User: Which surface of the sulfurtransferase complex subunit TusB, from Gammaproteobacteria, does this antibody Fv cover?

Target: MSTTLHILFSAELPPALARLWSPGDSLLLAGAAVTLALRARPDGGQPATALPAPVFALAADVQARGLGERWPAGTPLLEAEDWVRLVTRHDKSLSWS

Starting design: VH: QVQLQESGPGLVKPSETLSLTCTVSGFLLSIYTYHWVRQAPGKGLEWLGVITAGGSTNYNTPFTSRLTISVDTSKNQFSLKLSSVTAADTAVYYCARGLSLYFSHWGQGTLVTVSS VL: EIVLTQSPDFQSVTPKEKVTITCRASQSVRNHLHWYQQKPDQSPKLLIKHLPLQASGIPSRFSGSGSGTDFTLTINSLEAEDAATYYCQQSYEFPLTFGQGTKLEIK

Co-folded model of the target and the binder:
């Protein structure tokens, strides 16, 4: 079974991402997409759409947007070296804008 | 590349306050968290608490009444005060920098002995 | 609070052998589980983070697996320098907790 790293760059979760999701896939939030982790938190009720798991976010994009103090403790942040390792653990990657 | 270094007295008398400082070789940034972890001789690791660059804290339950963690961003430092110490507080104390609450960078550790 | 229970507490191993260490969480921590190596008189060193990612600079013989409550650290061909104590740590919720440790010694 082929595994895909899904890389999302926009602040909206495409419906097609859920349809293409397979066991072993991962989601990486980059650029504006890092704001989705703030909206997917379950406090005060379930989010309308839960993010697929596992999900990661680029630390540099979170820092650039000033979101560090607000960042959910349970959503992993990746540094540049981590992105490379995440890519190599999947058979392919698919970018979403 | 970032380095952390603990400093403070290695001997503290019972009932007094244990005080340590961690100096970070770079700026304290909001994507990181700054932690204290200790290890009693021959025992495992025990998380004590965390502070953010903005000063928000979370303390492990047994320490909420005795522990204060503080930060000085102008000196790139964060500190620990543990009041009313007993022999059970004898340990190596580590400071660590967290990203997503895992600890990629640790200080060397400093032994603090609580003894009369 | 989430209790992490490691197994075994101690293991004496021969170089070149495959070694497995387990960590069981008292409730699901999803993939928020990390592994550290601590050699005598040294600080802990991060090996594996938010499973399954290996930390930078860690030899490929170290790998982590599992999710939810049952996790495994594997050393595929043990080297003499791998003699150390290994800890799991969860970051799913406060307070952050460590397993009690697994000590590996070389025969």
């Amino acid at each position: 079974m082929s595994t895909t790293l899904h890389i999302l760059f926009s602040a909206e979760l495409p419906p097609a991402l859920a349809r293409l999701w397979s066991p072993g896939d991962s989601l990486l939030l980059a650029g504006a997409a890092v704001t989705l982790a703030l909206r997917a938190r379950p406090d005060g009720g379930q989010p309308a759409t839960a993010l697929p798991a596992p999900v990661f976010a680029l630390a540099a994009d979170v820092q650039a947007r000033g979101l560090g103090e607000r960042w959910p403790a349970g959503t992993p942040l990746l540094e540049a070296e981590d992105w490379v390792r995440l890519v190599t653990r999947h058979d392919k990657s698919l970018s979403w804008s | 590349q970032v380095q952390l270094q603990e400093s403070g007295p290695g001997l503290v008398k019972p009932s007094e306050t244990l005080s340590l400082t961690c100096t970070v070789s770079g700026f304290l940034l909001s994507i990181y968290t700054y932690h204290w972890v200790r290890q009693a001789p021959g025992k495992g690791l025990e998380w004590l608490g965390v502070i953010t660059a903005g000063g928000s804290t979370n303390y492990n339950t047994p320490f909420t009444s005795r522990l204060t963690i503080s930060v000085d961003t102008s000196k790139n430092q964060f500190s620990l005060k543990l009041s009313s110490v007993t022999a059970a507080d004898t340990a190596v104390y580590y400071c660590a920098r967290g990203l997503s609450l895992y600890f990629s960078h640790w200080g060397q550790g400093t032994l603090v002995t609580v003894s009369s | 609070e989430i209790v992490l229970t490691q197994s075994p507490d101690f293991q004496s191993v021969t170089p070149k052998e495959k070694v497995t260490i387990t960590c069981r969480a008292s409730q699901s921590v999803r993939n928020h589980l990390h592994w550290y190596q601590q050699k005598p008189d040294q600080s802990p060193k991060l090996l594996i983070k938010h499973l399954p990612l290996q930390a930078s600079g860690i030899p490929s013989r170290f790998s982590g697996s599992g999710s939810g409550t049952d996790f495994t650290l594997t050393i595929n061909s043990l080297e003499a320098e791998d003699a150390a104590t290994y800890y799991c740590q969860q970051s799913y919720e406060f307070p952050l907790t460590f397993g009690q440790g697994t000590k590996l010694e070389i025969k």

Advisor: It lies across a long loop and the neighboring helices, where hydrophobic side chains and exposed backbone sit among charged residues. All structures here are predicted, and every effect reflects a model's assessment of the interface, not a measurement. Numbering is sequential along each chain. Binder residues are marked heavy or light, and the rest are the target's.

User: What does heavy Ser30→Lys/Ile31→Ser do?

Advisor: In CDR-H1, heavy Ser30 hydrogen-bonds to Gln63 and rests against Gly68 and Glu69, while heavy Ile31 contacts Ala59, Val62 and Gln63. The variant ranks far worse, so the start remains the working design. The model cannot place this Fv reliably, which leaves no contacts to interpret, and neither mutation can be blamed alone.

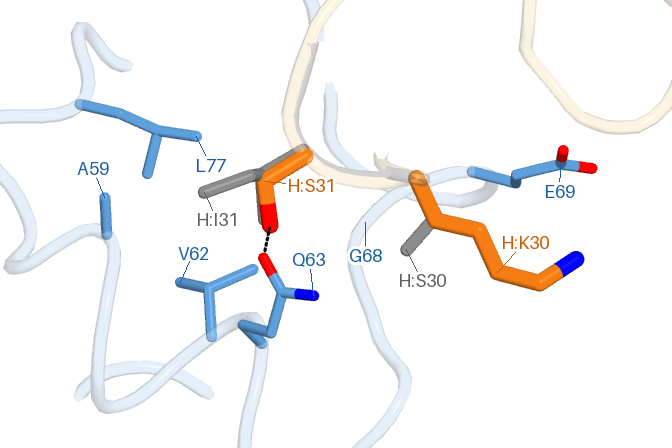
Heavy Ser30→Lys/Ile31→Ser near Val62, Gln63 and Glu69, with old side chains gray, new ones orange and target residues blue. These views use one predicted model apiece and draw its polar contacts as dashes; the text follows the consensus of the predictions, so the two can differ.

User: And light Pro52→Phe?

Advisor: This CDR-L2 proline lies against Arg89 on a target helix. The calculation favors the mutation, and it joins the working design. Phenylalanine keeps that contact and also reaches Leu86, so the larger ring probably buries more hydrophobic surface.

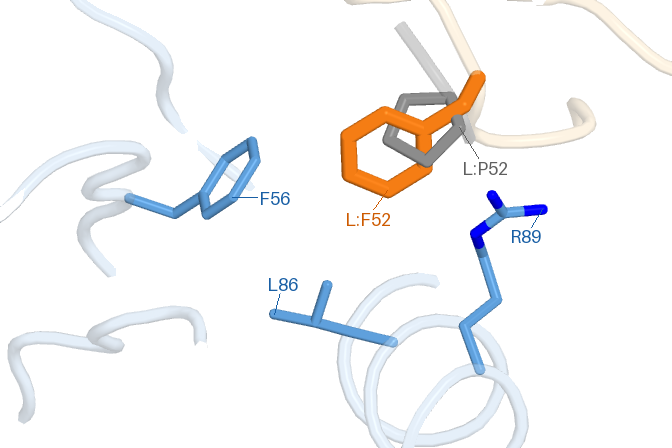
Light Pro52→Phe with target Phe56, Leu86 and Arg89.

User: What about heavy Leu29→Ser/light Asn31→Tyr?

Advisor: Heavy Leu29 only grazes Gln63, and light Asn31, in CDR-L1, hardly reaches Pro54 and Phe56. This is a far better predicted binder, and both mutations are carried forward. The tyrosine lies against Pro54, Phe56 and Pro76 and hydrogen-bonds to the Val55 backbone. Heavy Ser29 takes over the Gln63 hydrogen bond from heavy Ser30, while heavy Ile31 leaves Ala59 and Val62. An aromatic ring plausibly suits the proline and phenylalanine patch, though this pair cannot apportion the credit.

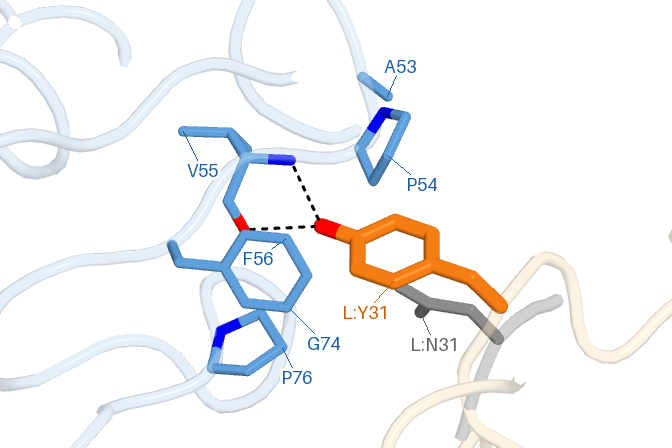
Light Asn31→Tyr with target Pro54, Val55, Phe56 and Pro76.

User: How does heavy Ser100→Phe fare?

Advisor: This CDR-H3 serine sits against Pro76 and hydrogen-bonds to the Leu77 backbone. The calculation strongly disfavors replacing it this way. Phenylalanine contacts Trp71, Pro72 and Ala73 instead, and light His32 loses Gly74. Giving up the backbone bond and accommodating a bulky ring seem to cost more than new bonds from CDR-H2 to Glu69 return.

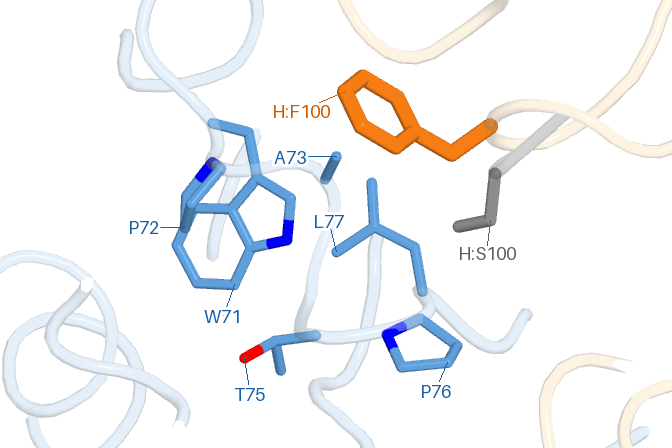
Heavy Ser100→Phe with target Trp71, Pro72, Ala73, Pro76 and Leu77.

User: And heavy Ser100→Thr?

Advisor: The same contacts with Pro76 and the Leu77 backbone are at stake. The variant ranks about level, and the working design keeps serine. Threonine preserves both and also leans on Leu77, which suggests that a small side chain with a hydroxyl is what fits here.

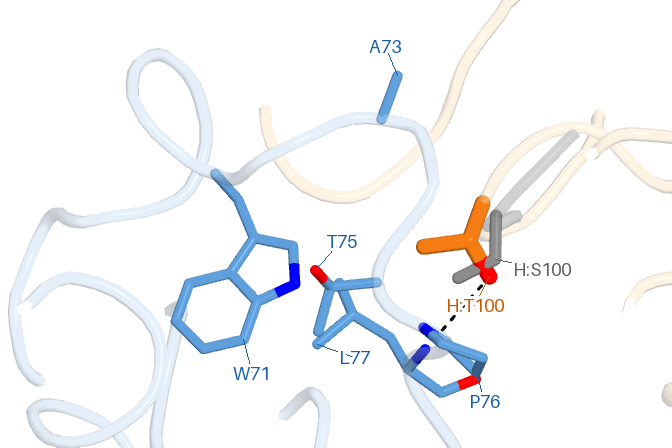
Heavy Ser100→Thr beside target Pro76 and Leu77.

User: What happens with light Tyr31→Val?

Advisor: The tyrosine covers Pro54, Phe56 and Pro76 and bonds to the Val55 backbone. Valine makes a far poorer predicted binder. It just brushes the prolines, so being hydrophobic is apparently not enough without the length to span the patch or a group to bond with the backbone.

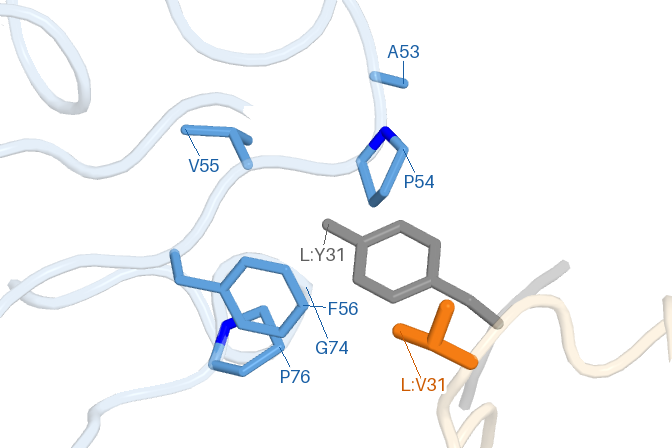
Light Tyr31→Val with target Pro54, Val55, Phe56 and Pro76.

User: What of heavy Ile31→His/Ser100→Ile?

Advisor: Heavy Ile31 now touches Gln63 and Leu77, and heavy Ser100 holds Pro76 and the Leu77 backbone. The pair ranks far worse. Histidine retains only Gln63, the new isoleucine touches Leu77 without a hydrogen bond, and heavy Ser29 loses its bond to Gln63. The missing hydroxyl at heavy 100 is a likely cause, but the histidine may contribute.

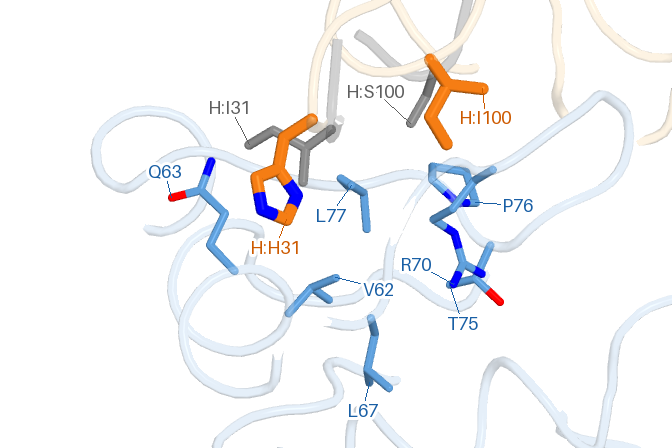
Heavy Ile31→His/Ser100→Ile with target Gln63, Pro76 and Leu77.

User: How about heavy Leu99→Ser/light Tyr31→Met?

Advisor: Heavy Leu99, in CDR-H3, rests on Leu77 and Glu79, and light Tyr31 has its hydrophobic patch and its bond to Val55. This variant is strongly disfavored by the calculation. Serine scarcely reaches Leu77, while methionine still covers Pro54, Phe56 and Pro76 but makes no backbone bond. Lost packing on the heavy side, the lost bond on the light side, or both could be responsible.

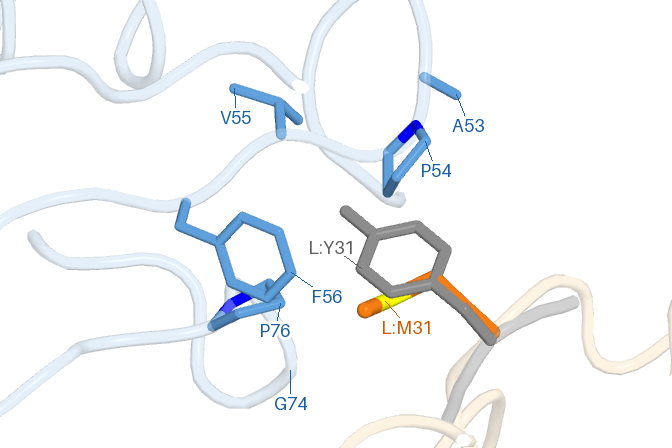
Light Tyr31→Met with target Pro54, Val55, Phe56 and Pro76.

User: What does light Ser56→Leu do?

Advisor: This CDR-L2 serine hydrogen-bonds to Arg85. The ranking is essentially unchanged, so serine stays. Leucine gives up the bond and settles against Glu81, which suggests that the bond is either dispensable or offset by the new contact.

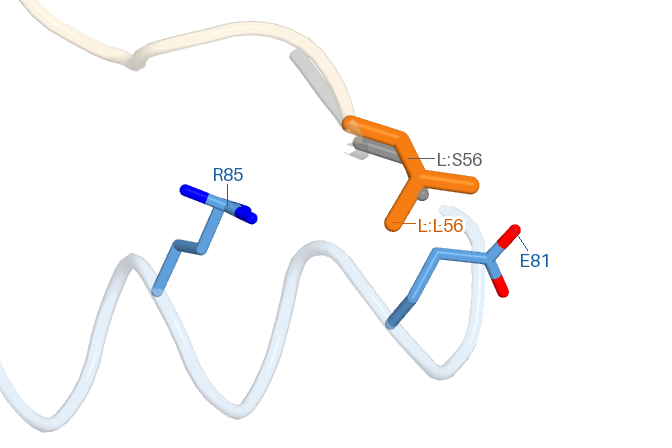
Light Ser56→Leu with target Glu81 and Arg85.

User: And light His50→Leu?

Advisor: The histidine, also in CDR-L2, lies against Phe56 and Pro76. The calculation has no clear preference, and histidine is retained. Leucine touches the same residues, so covering this nonpolar spot probably matters more than any chemistry particular to histidine.

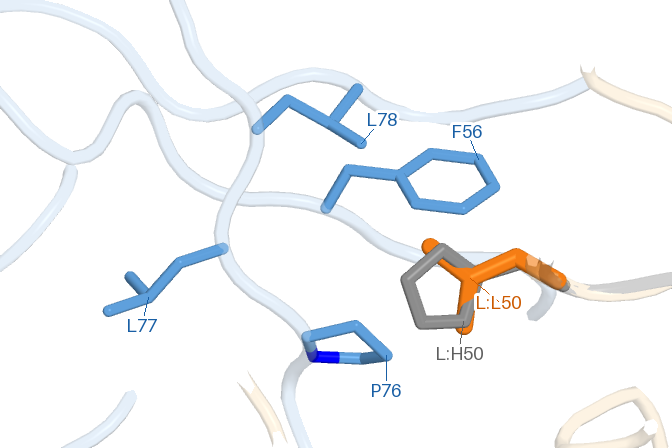
Light His50→Leu beside target Phe56 and Pro76.

User: What comes of heavy Tyr32→Lys/light Ser56→Gly?

Advisor: Heavy Tyr32, in CDR-H1, hydrogen-bonds to Glu79, and light Ser56 to Arg85. The variant is a comparable predicted binder and is not adopted. Lysine forms a salt bridge with Glu79, while glycine keeps only a faint contact with Arg85. Glu79 may accept either kind of polar partner, although the mutations could also be cancelling each other.

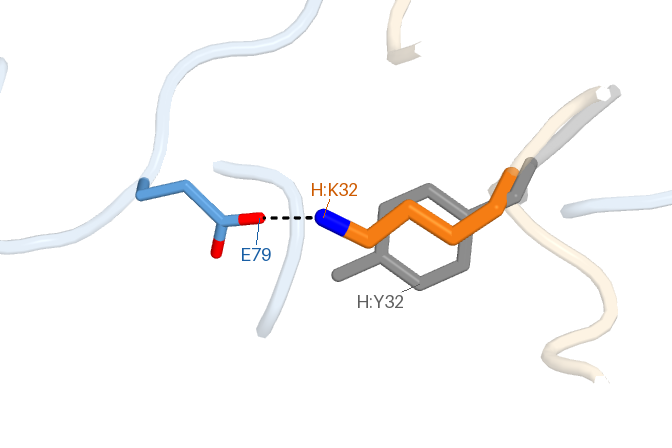
Heavy Tyr32→Lys with target Glu79.

User: How does light Tyr31→Thr compare?

Advisor: It replaces the ring that spans Pro54, Phe56 and Pro76 and bonds to Val55. The result ranks far worse. Threonine makes no lasting contact with the target, and neighboring light His32 loses Pro76. A hydroxyl on so short a side chain presumably cannot reach the backbone that tyrosine reaches, and it leaves the patch uncovered.

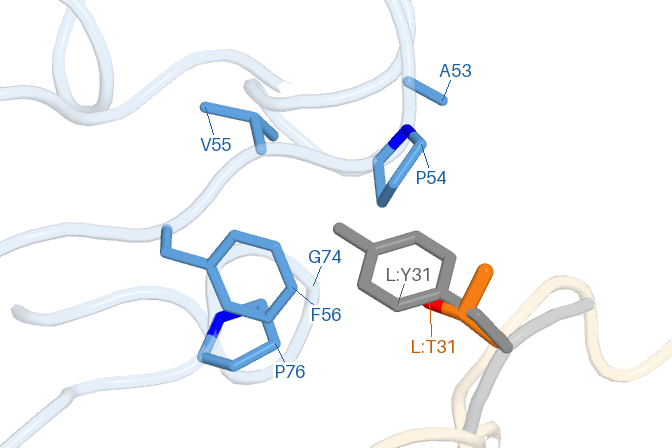
Light Tyr31→Thr with target Pro54, Val55, Phe56 and Pro76.

User: And heavy Ser29→Thr?

Advisor: The serine hydrogen-bonds to Gln63. The variant ranks about the same, leaving the working design as it is. Threonine only skims Gln63, so that bond appears to be worth little. This also points to light Tyr31 as the likelier source of the gain when it came in with heavy Ser29.

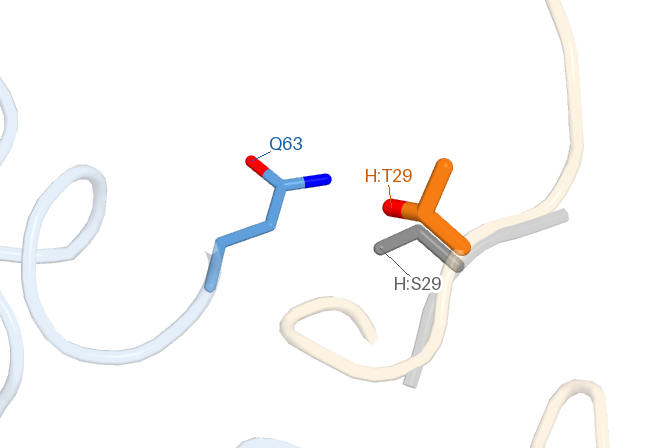
Heavy Ser29→Thr beside target Gln63.

User: What about heavy Ile31→Asp/light His50→Phe?

Advisor: Heavy Ile31 contacts Gln63 and Leu77, and light His50 contacts Phe56 and Pro76. Together the mutations give a poorer predicted binder. Aspartate hydrogen-bonds to Gln63 but leaves Leu77, and phenylalanine keeps the histidine's partners, though light His32 loses Pro76. A charge in place of a hydrophobic contact may be the cost, but crowding by the larger ring cannot be excluded.

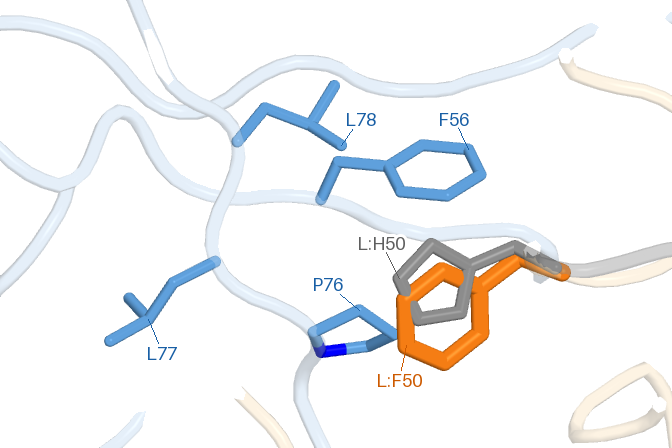
Light His50→Phe beside target Phe56 and Pro76.

User: What happens with light Gln54→Asp?

Advisor: This CDR-L2 glutamine is in marginal contact with Arg85. The mutation is neither favored nor disfavored, and glutamine remains. The aspartate bonds to Arg85 through its own backbone, but light Ser56 loses its bond there and light Lys49 ends up near the like-charged arginine. These small shifts may balance out.

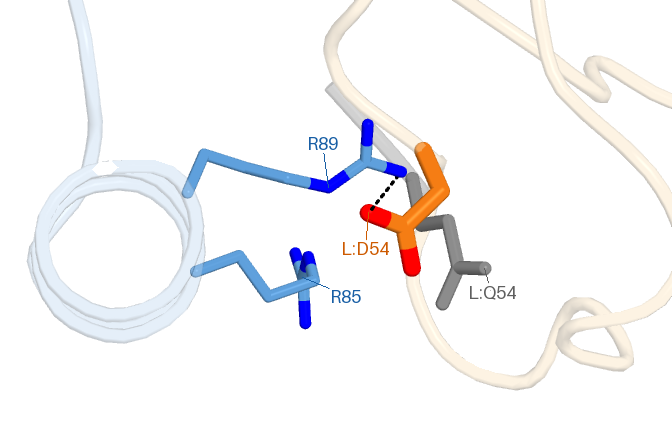
Light Gln54→Asp with target Arg85 and Arg89.

User: And heavy Tyr102→Glu?

Advisor: This CDR-H3 tyrosine lightly brushes Leu77 and Asp82. The variant ranks better and becomes the working design. Glutamate has no consistent target contact, so its own interactions do not explain the gain. The effect may be indirect: heavy Thr52 bonds to Glu69, heavy Leu99 reaches Leu78, and Arg85 bonds to the light Gln54 backbone instead of light Ser56.

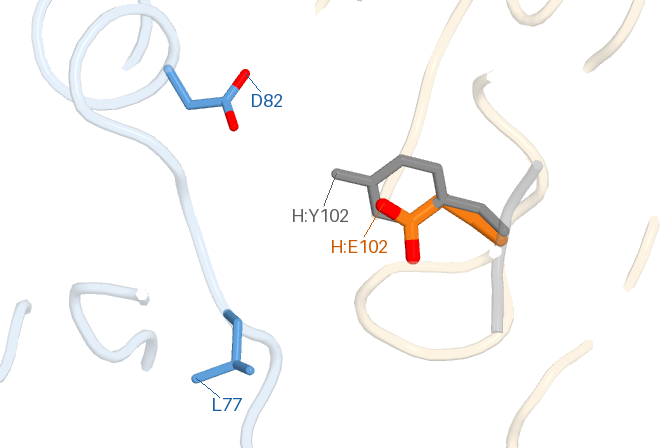
Heavy Tyr102→Glu with target Leu77 and Asp82.

User: How does heavy Ser100→Asp/light Ser56→Phe fare?

Advisor: Heavy Ser100 still engages Pro76 and the Leu77 backbone, while light Ser56 now hydrogen-bonds to Glu81. The calculation disfavors the pair by a wide margin. Aspartate stays against Pro76 but loses the backbone bond, and phenylalanine rests on Glu81. Since light 56 tolerates leucine, the aspartate is the likelier cause, though it is not tested alone.

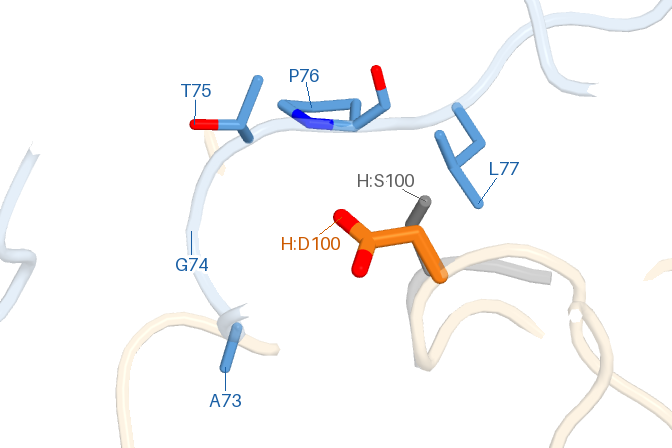
Heavy Ser100→Asp with target Thr75, Pro76 and Leu77.

User: Which design is best overall?

Advisor: The one carrying heavy Leu29→Ser/Tyr102→Glu and light Asn31→Tyr/Pro52→Phe. It ranks far better than the start, and its interface is predicted with confidence.

Final design: VH: QVQLQESGPGLVKPSETLSLTCTVSGFLSSIYTYHWVRQAPGKGLEWLGVITAGGSTNYNTPFTSRLTISVDTSKNQFSLKLSSVTAADTAVYYCARGLSLEFSHWGQGTLVTVSS VL: EIVLTQSPDFQSVTPKEKVTITCRASQSVRYHLHWYQQKPDQSPKLLIKHLFLQASGIPSRFSGSGSGTDFTLTINSLEAEDAATYYCQQSYEFPLTFGQGTKLEIK

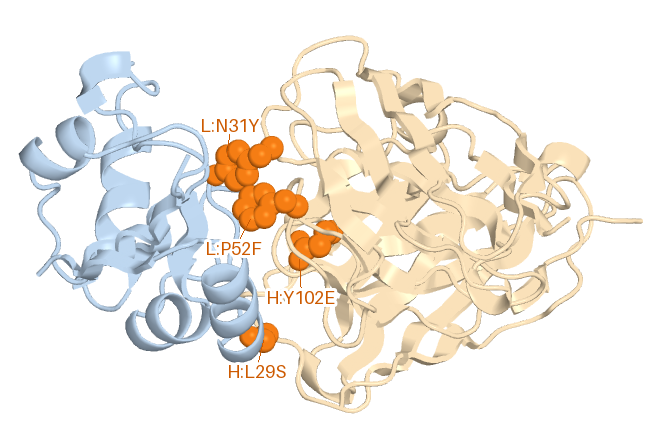
The whole final complex, with the target pale blue, the binder pale orange and side chains that differ from the start as orange spheres.

User: So what does this target want from a binder?

Advisor: The predictions favor covering its hydrophobic surface while hydrogen-bonding to the exposed backbone alongside. The clearest cases are tyrosine at light 31, which spans Pro54, Phe56 and Pro76 and bonds to Val55, and serine or threonine at heavy 100, which bonds to Leu77. They also favor phenylalanine over proline at light 52, against Leu86 and Arg89, and glutamate over tyrosine at heavy 102, for reasons that remain unclear. Hydrophobic side chains at heavy 31 and heavy 99, around Leu77, look worth keeping, though that evidence comes only from paired mutations.

There is more freedom at heavy 29 and at light 50, 54 and 56, where single substitutions leave the ranking about level. What the predictions advise against is a short side chain at light 31 and a bulky one at heavy 100, and probably any replacement at either position that gives up the bond to the target's backbone.